The surface we are looking at belongs to human RPUSD3, a mitochondrial mRNA pseudouridine synthase. It spans helices, strands and loops, with charged side chains scattered among hydrophobic ones, and our binder, a nanobody, was modelled across it.

Here is the target: LGVRPVPEDAGFGTEARHQRQPRGSCQRSGPLGDQPFAGLLPKNLSREELVDALRAAVVDRKGPLVTLNKPQGLPVTGKPGELTLFSVLPELSQSLGLREQELQVVRASGKESSGLVLLSSCPQTASRLQKYFTHARRAQRPTATYCAVTDGIPAASEGKIQAALKLEHIDGVNLTVPVKAPSRKDILEGVKKTLSHFRVVATGSGCALVQLQPLTVFSSQLQVHMVLQLCPVLGDHMYSARVGTVLGQRFLLPAENNKPQRQVLDEALLRRLHLTPSQAAQLPLHLHLHRLLLPGTRARDTPVELLAPLPPYFSRTLQCLGLRLQ

And here is the starting nanobody: EVQLVESGGGLVKPGGSLRLSCAASGYYFSVHAAAWFRQAPGKEREFVSAISWTGDTYEARSVKGRFTISRDNAKNSLYLQMNSLRAEDTAVYYCAAVPGLWEFYDAHFYDYWGQGTLVTVSS

Structure prediction before any mutation:
Amino acid sequence: LGVRPVPEDAGFGTEARHQRQPRGSCQRSGPLGDQPFAGLLPKNLSREELVDALRAAVVDRKGPLVTLNKPQGLPVTGKPGELTLFSVLPELSQSLGLREQELQVVRASGKESSGLVLLSSCPQTASRLQKYFTHARRAQRPTATYCAVTDGIPAASEGKIQAALKLEHIDGVNLTVPVKAPSRKDILEGVKKTLSHFRVVATGSGCALVQLQPLTVFSSQLQVHMVLQLCPVLGDHMYSARVGTVLGQRFLLPAENNKPQRQVLDEALLRRLHLTPSQAAQLPLHLHLHRLLLPGTRARDTPVELLAPLPPYFSRTLQCLGLRLQ
Amino acid sequence: EVQLVESGGGLVKPGGSLRLSCAASGYYFSVHAAAWFRQAPGKEREFVSAISWTGDTYEARSVKGRFTISRDNAKNSLYLQMNSLRAEDTAVYYCAAVPGLWEFYDAHFYDYWGQGTLVTVSS
Repeated sequence: LGVRPVPEDAGFGTEARHQRQPRGSCQRSGPLGDQPFAGLLPKNLSREELVDALRAAVVDRKGPLVTLNKPQGLPVTGKPGELTLFSVLPELSQSLGLREQELQVVRASGKESSGLVLLSSCPQTASRLQKYFTHARRAQRPTATYCAVTDGIPAASEGKIQAALKLEHIDGVNLTVPVKAPSRKDILEGVKKTLSHFRVVATGSGCALVQLQPLTVFSSQLQVHMVLQLCPVLGDHMYSARVGTVLGQRFLLPAENNKPQRQVLDEALLRRLHLTPSQAAQLPLHLHLHRLLLPGTRARDTPVELLAPLPPYFSRTLQCLGLRLQ
Repeated sequence: EVQLVESGGGLVKPGGSLRLSCAASGYYFSVHAAAWFRQAPGKEREFVSAISWTGDTYEARSVKGRFTISRDNAKNSLYLQMNSLRAEDTAVYYCAAVPGLWEFYDAHFYDYWGQGTLVTVSS
């Protein structure tokens, strides 16, 4: 946990601290448990309990900046009255002694992912950093690195994933749908071109540990990008059913015909993870915003690195599958 | 192309109310997230309130309970009902729109902007 300068190679860069302990804690989930994986938010969390959890999730405070390791399953925004990160920012601000200062979100992990969230109590600082991140994305310089575990191994060890995406509202659910060869009319009608970079860090048991660097912002883009690579993110209960298998070959099913379904893992993978099919249906999304680069204090300074440790369920999965960060 | 025009600004006393409107021209406004931002003299533009294309809303802490965002997709319009106005609410108010965004708070993600309407809260 810490901030450190990074080398000029800001790509997939520096090693995160790993747990390299021998496997000995790939623990069996309880058969009657509602939260079978360590590190998840409890069900029926009260507002006060959420504030306490977020205060405990602070991994760095530097000047007006507050950095959280957001738990998986906590939405950043939502409907009025829903319990979200934004909904409790006033209470979190009070809890951190920032009583009269309004915390603003500068950068956040995706809605259903875990990992880094950067907040600021200073509007000028928030604006400056938001401009920095926007400039970096437009210059195709990645500043955010997610870690993901995928069901399947991408054919290339690294590459770019480019896709035109749109939102569809189907049966009360907002779904992200790829659009092949979008026209200029499609783009004017709300289709957005998206881009991410990926690198396979390790493989094992038919799975991969993948680093993902988004260069665009769109709802669920990284999950859909991995589906397009036929390698759904582990715990993706929204999009994984878009990948079908016939005679050992994976292919894409039409997105418009597939409503969200619980991810189905093959028998061998269930055994490796020590999970029943019922427990696998409760598998948390294995997508974690692990690393975020901030500008240095001076123009010539190297970027400053923020790190969020992998959640316990994520580390358990790596151990069960024999995957290691390198 | 979506074009946005705000109206309804003006001078109001503290504690009063105003309703801002934003007329959108563009066939597909209904698939956009939309928001109000404001900019007071000498200050940076700040987020006020946002509404998704499915009607989910979010509001800045400073306006919570006082301002209500709404949309009417049949009329391609966005509204901001402002109640219990305070002097610090004095600003130029802008409407903004973008497809596919879930991070409503950052102005840099919005593709389309209106020209703004001035709200002055003064005794």

Every structure and every change in binding you will hear about was computed, and none was measured at the bench. Numbering runs sequentially along each chain, with no antibody scheme, and residues are the nanobody's unless I assign them to the target.

## Trp102 to His

The first mutant changed Trp102 to His in CDR3, and computed binding went up. Tryptophan had rested against the target's Ser109, Gly110 and Ser219, whereas histidine only grazed its Thr77, Leu167, Asn174 and Ser219. Reduced packing is no obvious reason for a gain, though a smaller, more polar ring may have suited this rather polar spot. This mutant became the running best.

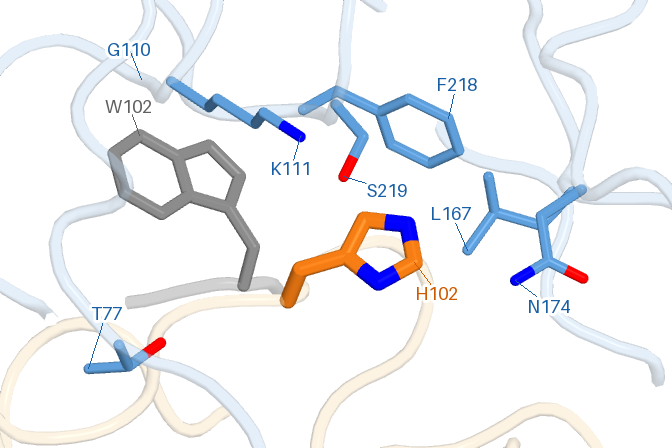
Trp102 to His, with the old side chain gray, the new one orange and target residues, including Thr77, Gly110 and Ser219, blue. The close-ups each come from a single predicted structure, whose polar contacts are dashed; the text goes by what most predictions agree on, which may be fewer bonds.

## Phe109 to Glu

Further along CDR3, Phe109 to Glu left predicted affinity about the same. The ring had lain against the target's Val217. Glutamate instead made a hydrogen bond to target Thr134 and a salt bridge to target Arg137. Perhaps these only repaid the lost packing and the cost of stripping water from a charge. Phenylalanine stayed.

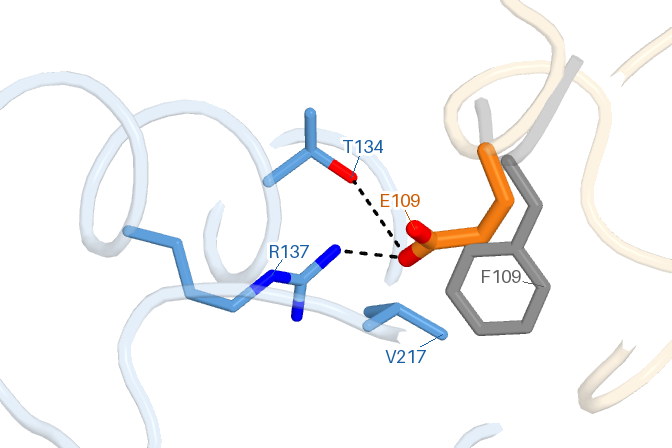
Phe109 to Glu, beside the target's Thr134, Arg137 and Val217.

## Phe109 to Trp

With Phe109 to Trp, computed binding held steady. The larger ring kept the contact with target Val217 and reached target Arg137 too, but extra bulk apparently bought nothing, and the edit was dropped.

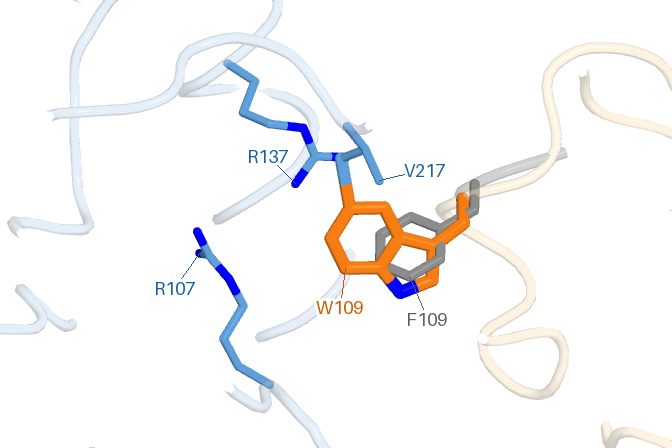
Phe109 to Trp, with the target's Arg107, Arg137 and Val217.

## Phe109 to Gln

Phe109 to Gln was favored by the calculation. Glutamine touched the target's Val217 just as phenylalanine had, while neighboring His108 picked up target Ser127. A ring was evidently unnecessary, although the contacts do not really explain why a neutral amide did best. Gln109 joined His102 in the running best.

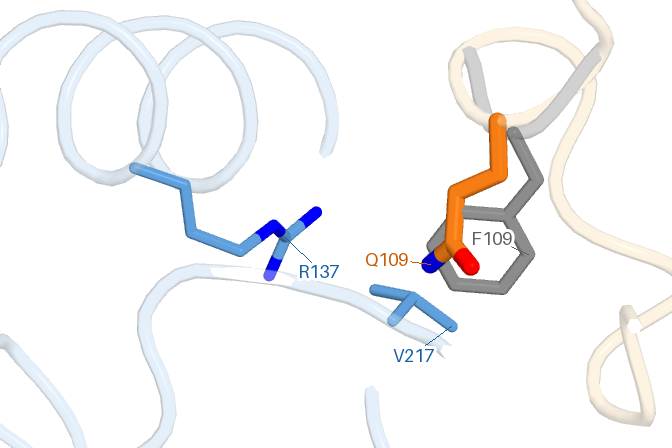
Phe109 to Gln, near the target's Arg137 and Val217.

## Val31 to Lys

In CDR1, Val31 to Lys made no real difference to predicted affinity. Valine had just brushed the target's Glu189 and Gly190. Lysine leaned on that glutamate without forming a salt bridge, so its charge seems to have gone unused. The running best kept valine.

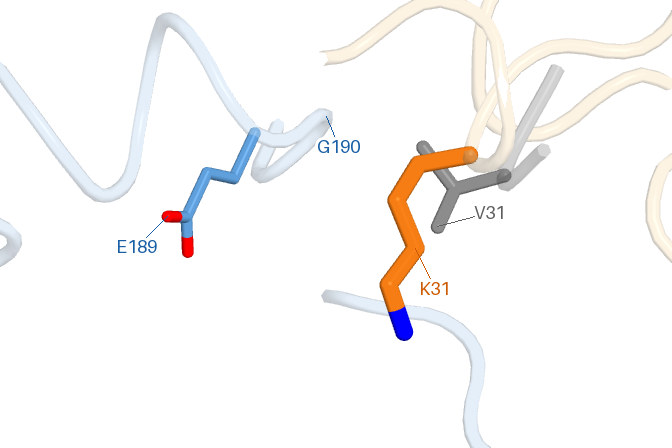
Val31 to Lys, alongside the target's Glu189 and Gly190.

## His108 to Ser

Back in CDR3, His108 to Ser came out level in the calculation. Histidine had sat against the target's Ser127, Gln130 and Lys131. Serine kept the last two and hydrogen-bonded to the target's Thr134 and Gln130 backbone. Elsewhere, Gly100 lost a backbone hydrogen bond with target Ser219, which may have offset the additions. The edit was not kept.

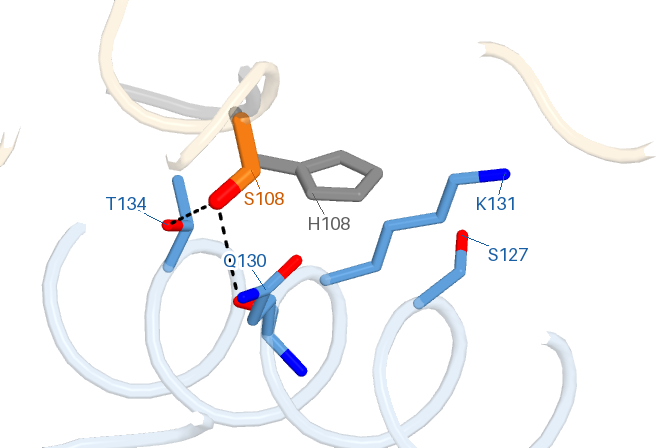
His108 to Ser, with the target's Ser127, Gln130, Lys131 and Thr134.

## Glu59 to Tyr

Changing Glu59 to Tyr in CDR2 left computed binding essentially unchanged. Both side chains only skimmed the target's Phe86, which suggests a position on the fringe of the interface. Glutamate remained.

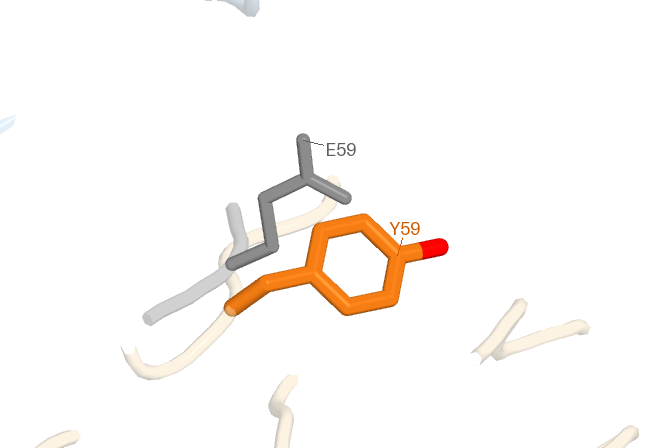
Glu59 to Tyr, with no target residue close enough to be drawn.

## Glu59 to Phe

Glu59 to Phe brought neither a predicted gain nor a loss, and was set aside. This ring hardly reached target Phe86 either. With an acid and two aromatics faring alike, the position probably contributed little.

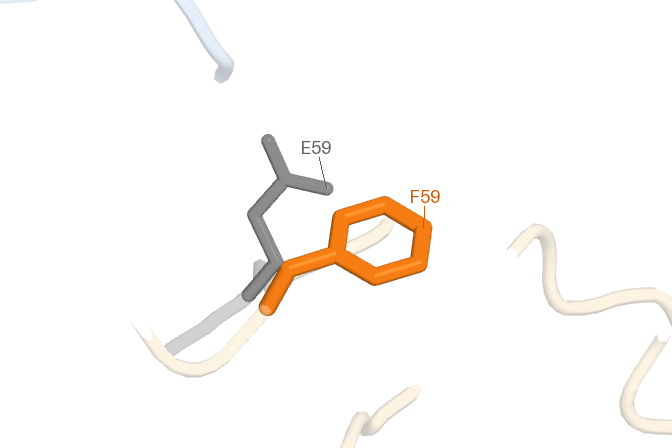
Glu59 to Phe, with no target residue near enough to appear.

## Val31 to Arg and Val98 to Glu

The next mutant combined Val31 to Arg in CDR1 with Val98 to Glu in CDR3, and predicted affinity was far higher. Both valines had made only glancing contact. Arg31 formed a salt bridge with the target's Glu168, hydrogen-bonded to its Leu167 backbone and lay against its Lys166, despite the like charge. Glu98 formed a salt bridge with target Lys192.

Elsewhere, Asp111 paired with target Arg138, and the backbones of Tyr28 and His108 gained hydrogen bonds to the target's Leu188 and Thr134, respectively. Longer side chains reaching opposite charges plausibly drove the gain, but we cannot credit either edit alone. Both entered the running best.

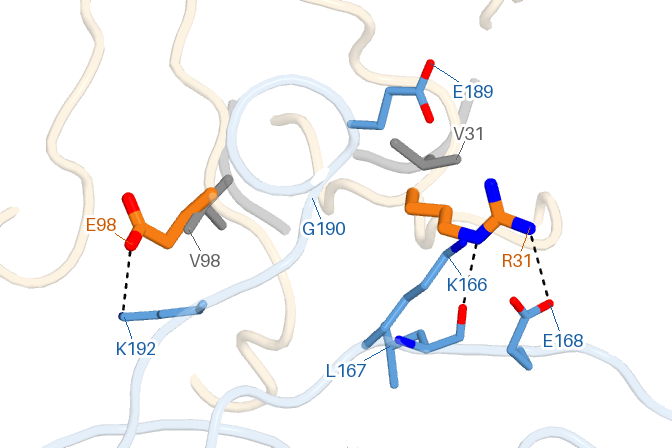
Val31 to Arg and Val98 to Glu, among target residues including Lys166, Leu167, Glu168 and Lys192.

## Tyr27 to Phe and His32 to Phe

Two CDR1 edits together, Tyr27 to Phe and His32 to Phe, scarcely moved computed binding. Position 27 loosened its contact with target Leu188, while position 32 went from brushing that loop to resting on target Gly190. Arg31 also lost its hydrogen bond to the target's Leu167 backbone. These shifts may have cancelled out, and neither edit was carried forward.

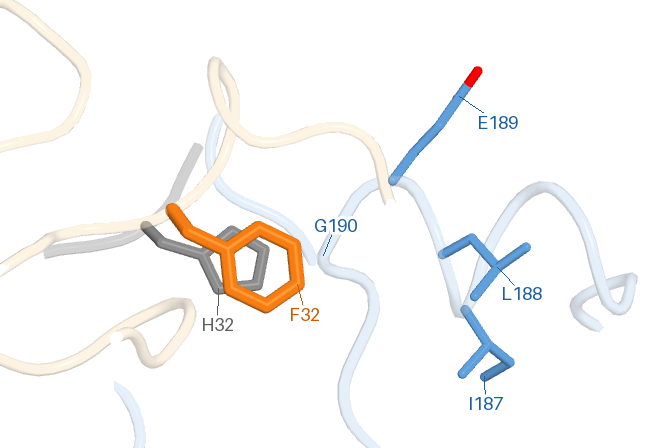
His32 to Phe, beside the target's Ile187, Leu188, Glu189 and Gly190.

## His32 to Leu

His32 to Leu produced a large predicted loss. Histidine had lightly touched the target's Leu188, Glu189 and Gly190, and leucine grazed only the glycine, so direct contacts explain little. But Tyr28 lost its backbone bond to target Leu188, and Trp53 and Tyr58 lost contact with the target's Asn174 and Thr77, respectively. Since phenylalanine was tolerated in the paired mutant, a flat ring here may help hold CDR1 in shape. Histidine stayed.

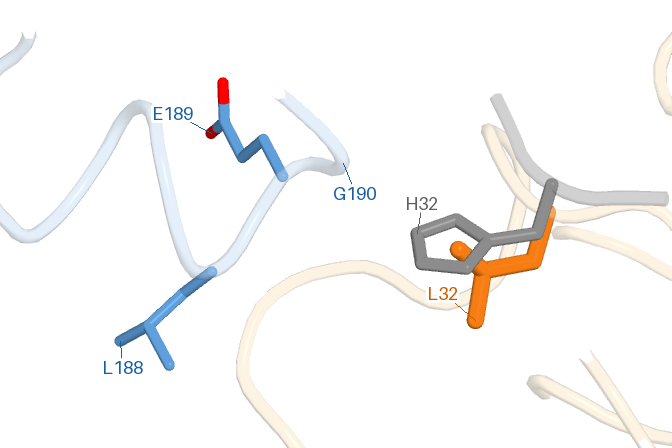
His32 to Leu, near the target's Leu188, Glu189 and Gly190.

## Arg31 to Lys

With Arg31 to Lys, computed binding went down. Lysine preserved the bonds to the target's Glu168 and Leu167 backbone, but no longer lay against its Lys166. Recall that lysine had also done no better than valine earlier. Charge alone seems insufficient, and arginine's reach and flat tip may matter. Arginine was retained.

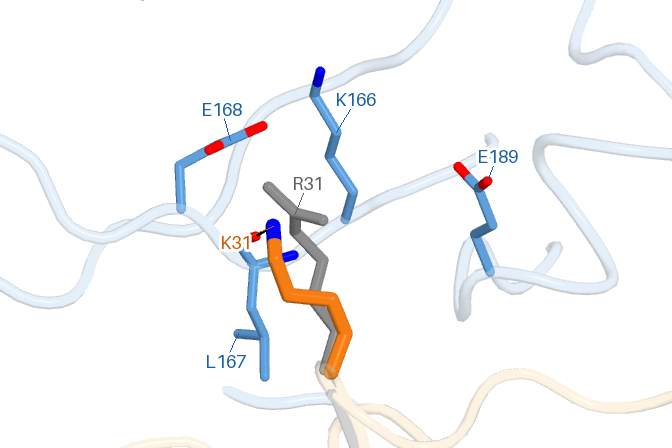
Arg31 to Lys, with the target's Lys166, Leu167, Glu168 and Glu189.

## His108 to Leu

His108 to Leu was strongly disfavored by the calculation. Like histidine, leucine sat against the target's Gln130 and Lys131. It added packing against target Thr134, while its backbone hydrogen bond moved from that residue to target Arg138. Gly100 lost a hydrogen bond to target Ser219, but these shifts hardly explain so large a drop. Because serine was tolerated, I would infer that this polar helix prefers a polar partner. The running best stood.

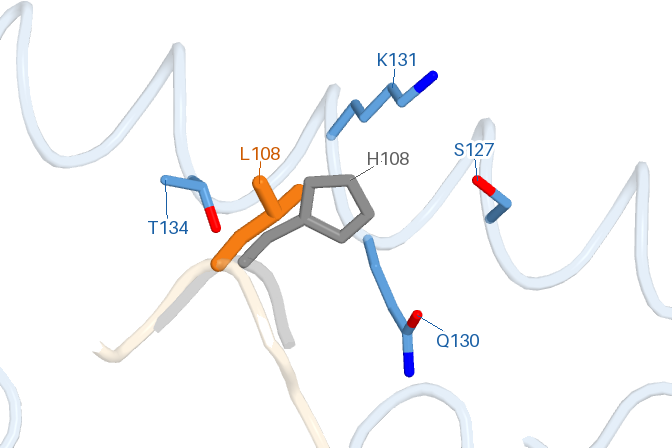
His108 to Leu, beside the target's Ser127, Gln130, Lys131 and Thr134.

## Asp111 to Glu

After Asp111 to Glu in CDR3, predicted affinity was much as before. The longer acid gave up the salt bridge to target Arg138 and kept only faint contact, while framework Arg61 gained a bridge to target Glu100. Either the original pair mattered little or the new one compensated. Aspartate was kept.

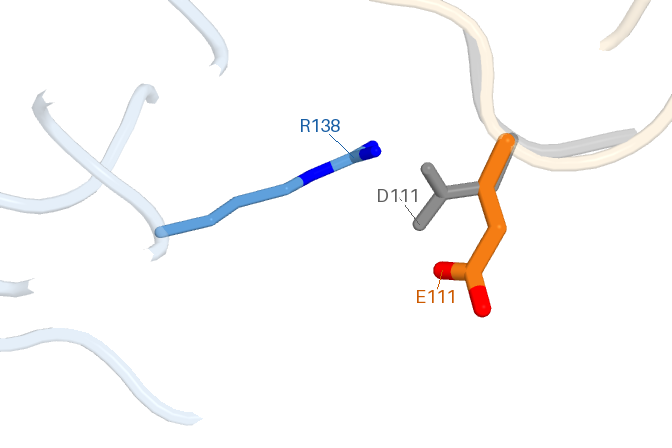
Asp111 to Glu, next to the target's Arg138.

## The overall best and its lessons

The best design carried Val31 to Arg, Val98 to Glu, Trp102 to His and Phe109 to Gln. Its predicted affinity was far higher than that of the start, and its interface was modelled with confidence.

Here is its sequence: EVQLVESGGGLVKPGGSLRLSCAASGYYFSRHAAAWFRQAPGKEREFVSAISWTGDTYEARSVKGRFTISRDNAKNSLYLQMNSLRAEDTAVYYCAAEPGLHEFYDAHQYDYWGQGTLVTVSS

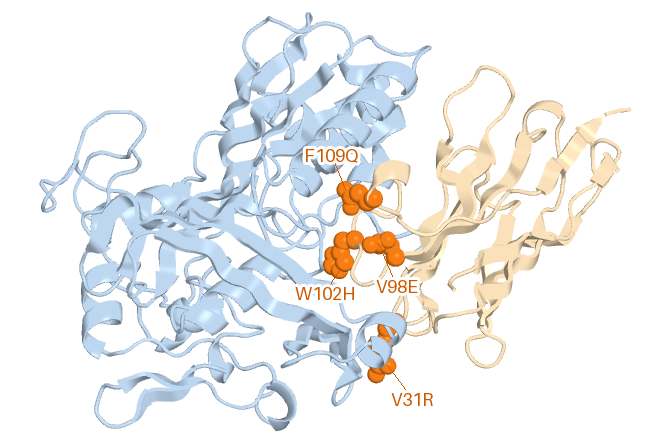
The whole final complex, with the target pale blue, the nanobody pale orange and the side chains that differ from the start as orange spheres.

So what does this target want? In the model, aromatics supplied much of the packing: Tyr27 and Tyr28 on the target's Leu188 and Glu189, Trp53 on its Leu167 to His169 stretch, Phe47 on its Phe86, and Tyr58 and Tyr105 around its Thr77. The Gly100 backbone held target Ser219.

On that base, the predictions favored arginine at 31 together with glutamate at 98, facing the target's Glu168 and Lys192. They preferred histidine to tryptophan at 102, and glutamine to a ring or an acid at 109. They accepted a ring at 32 and histidine or serine at 108, and were indifferent to the edits at 59 and 111. What they advised against was lysine in place of Arg31 and, above all, leucine at 32 or 108.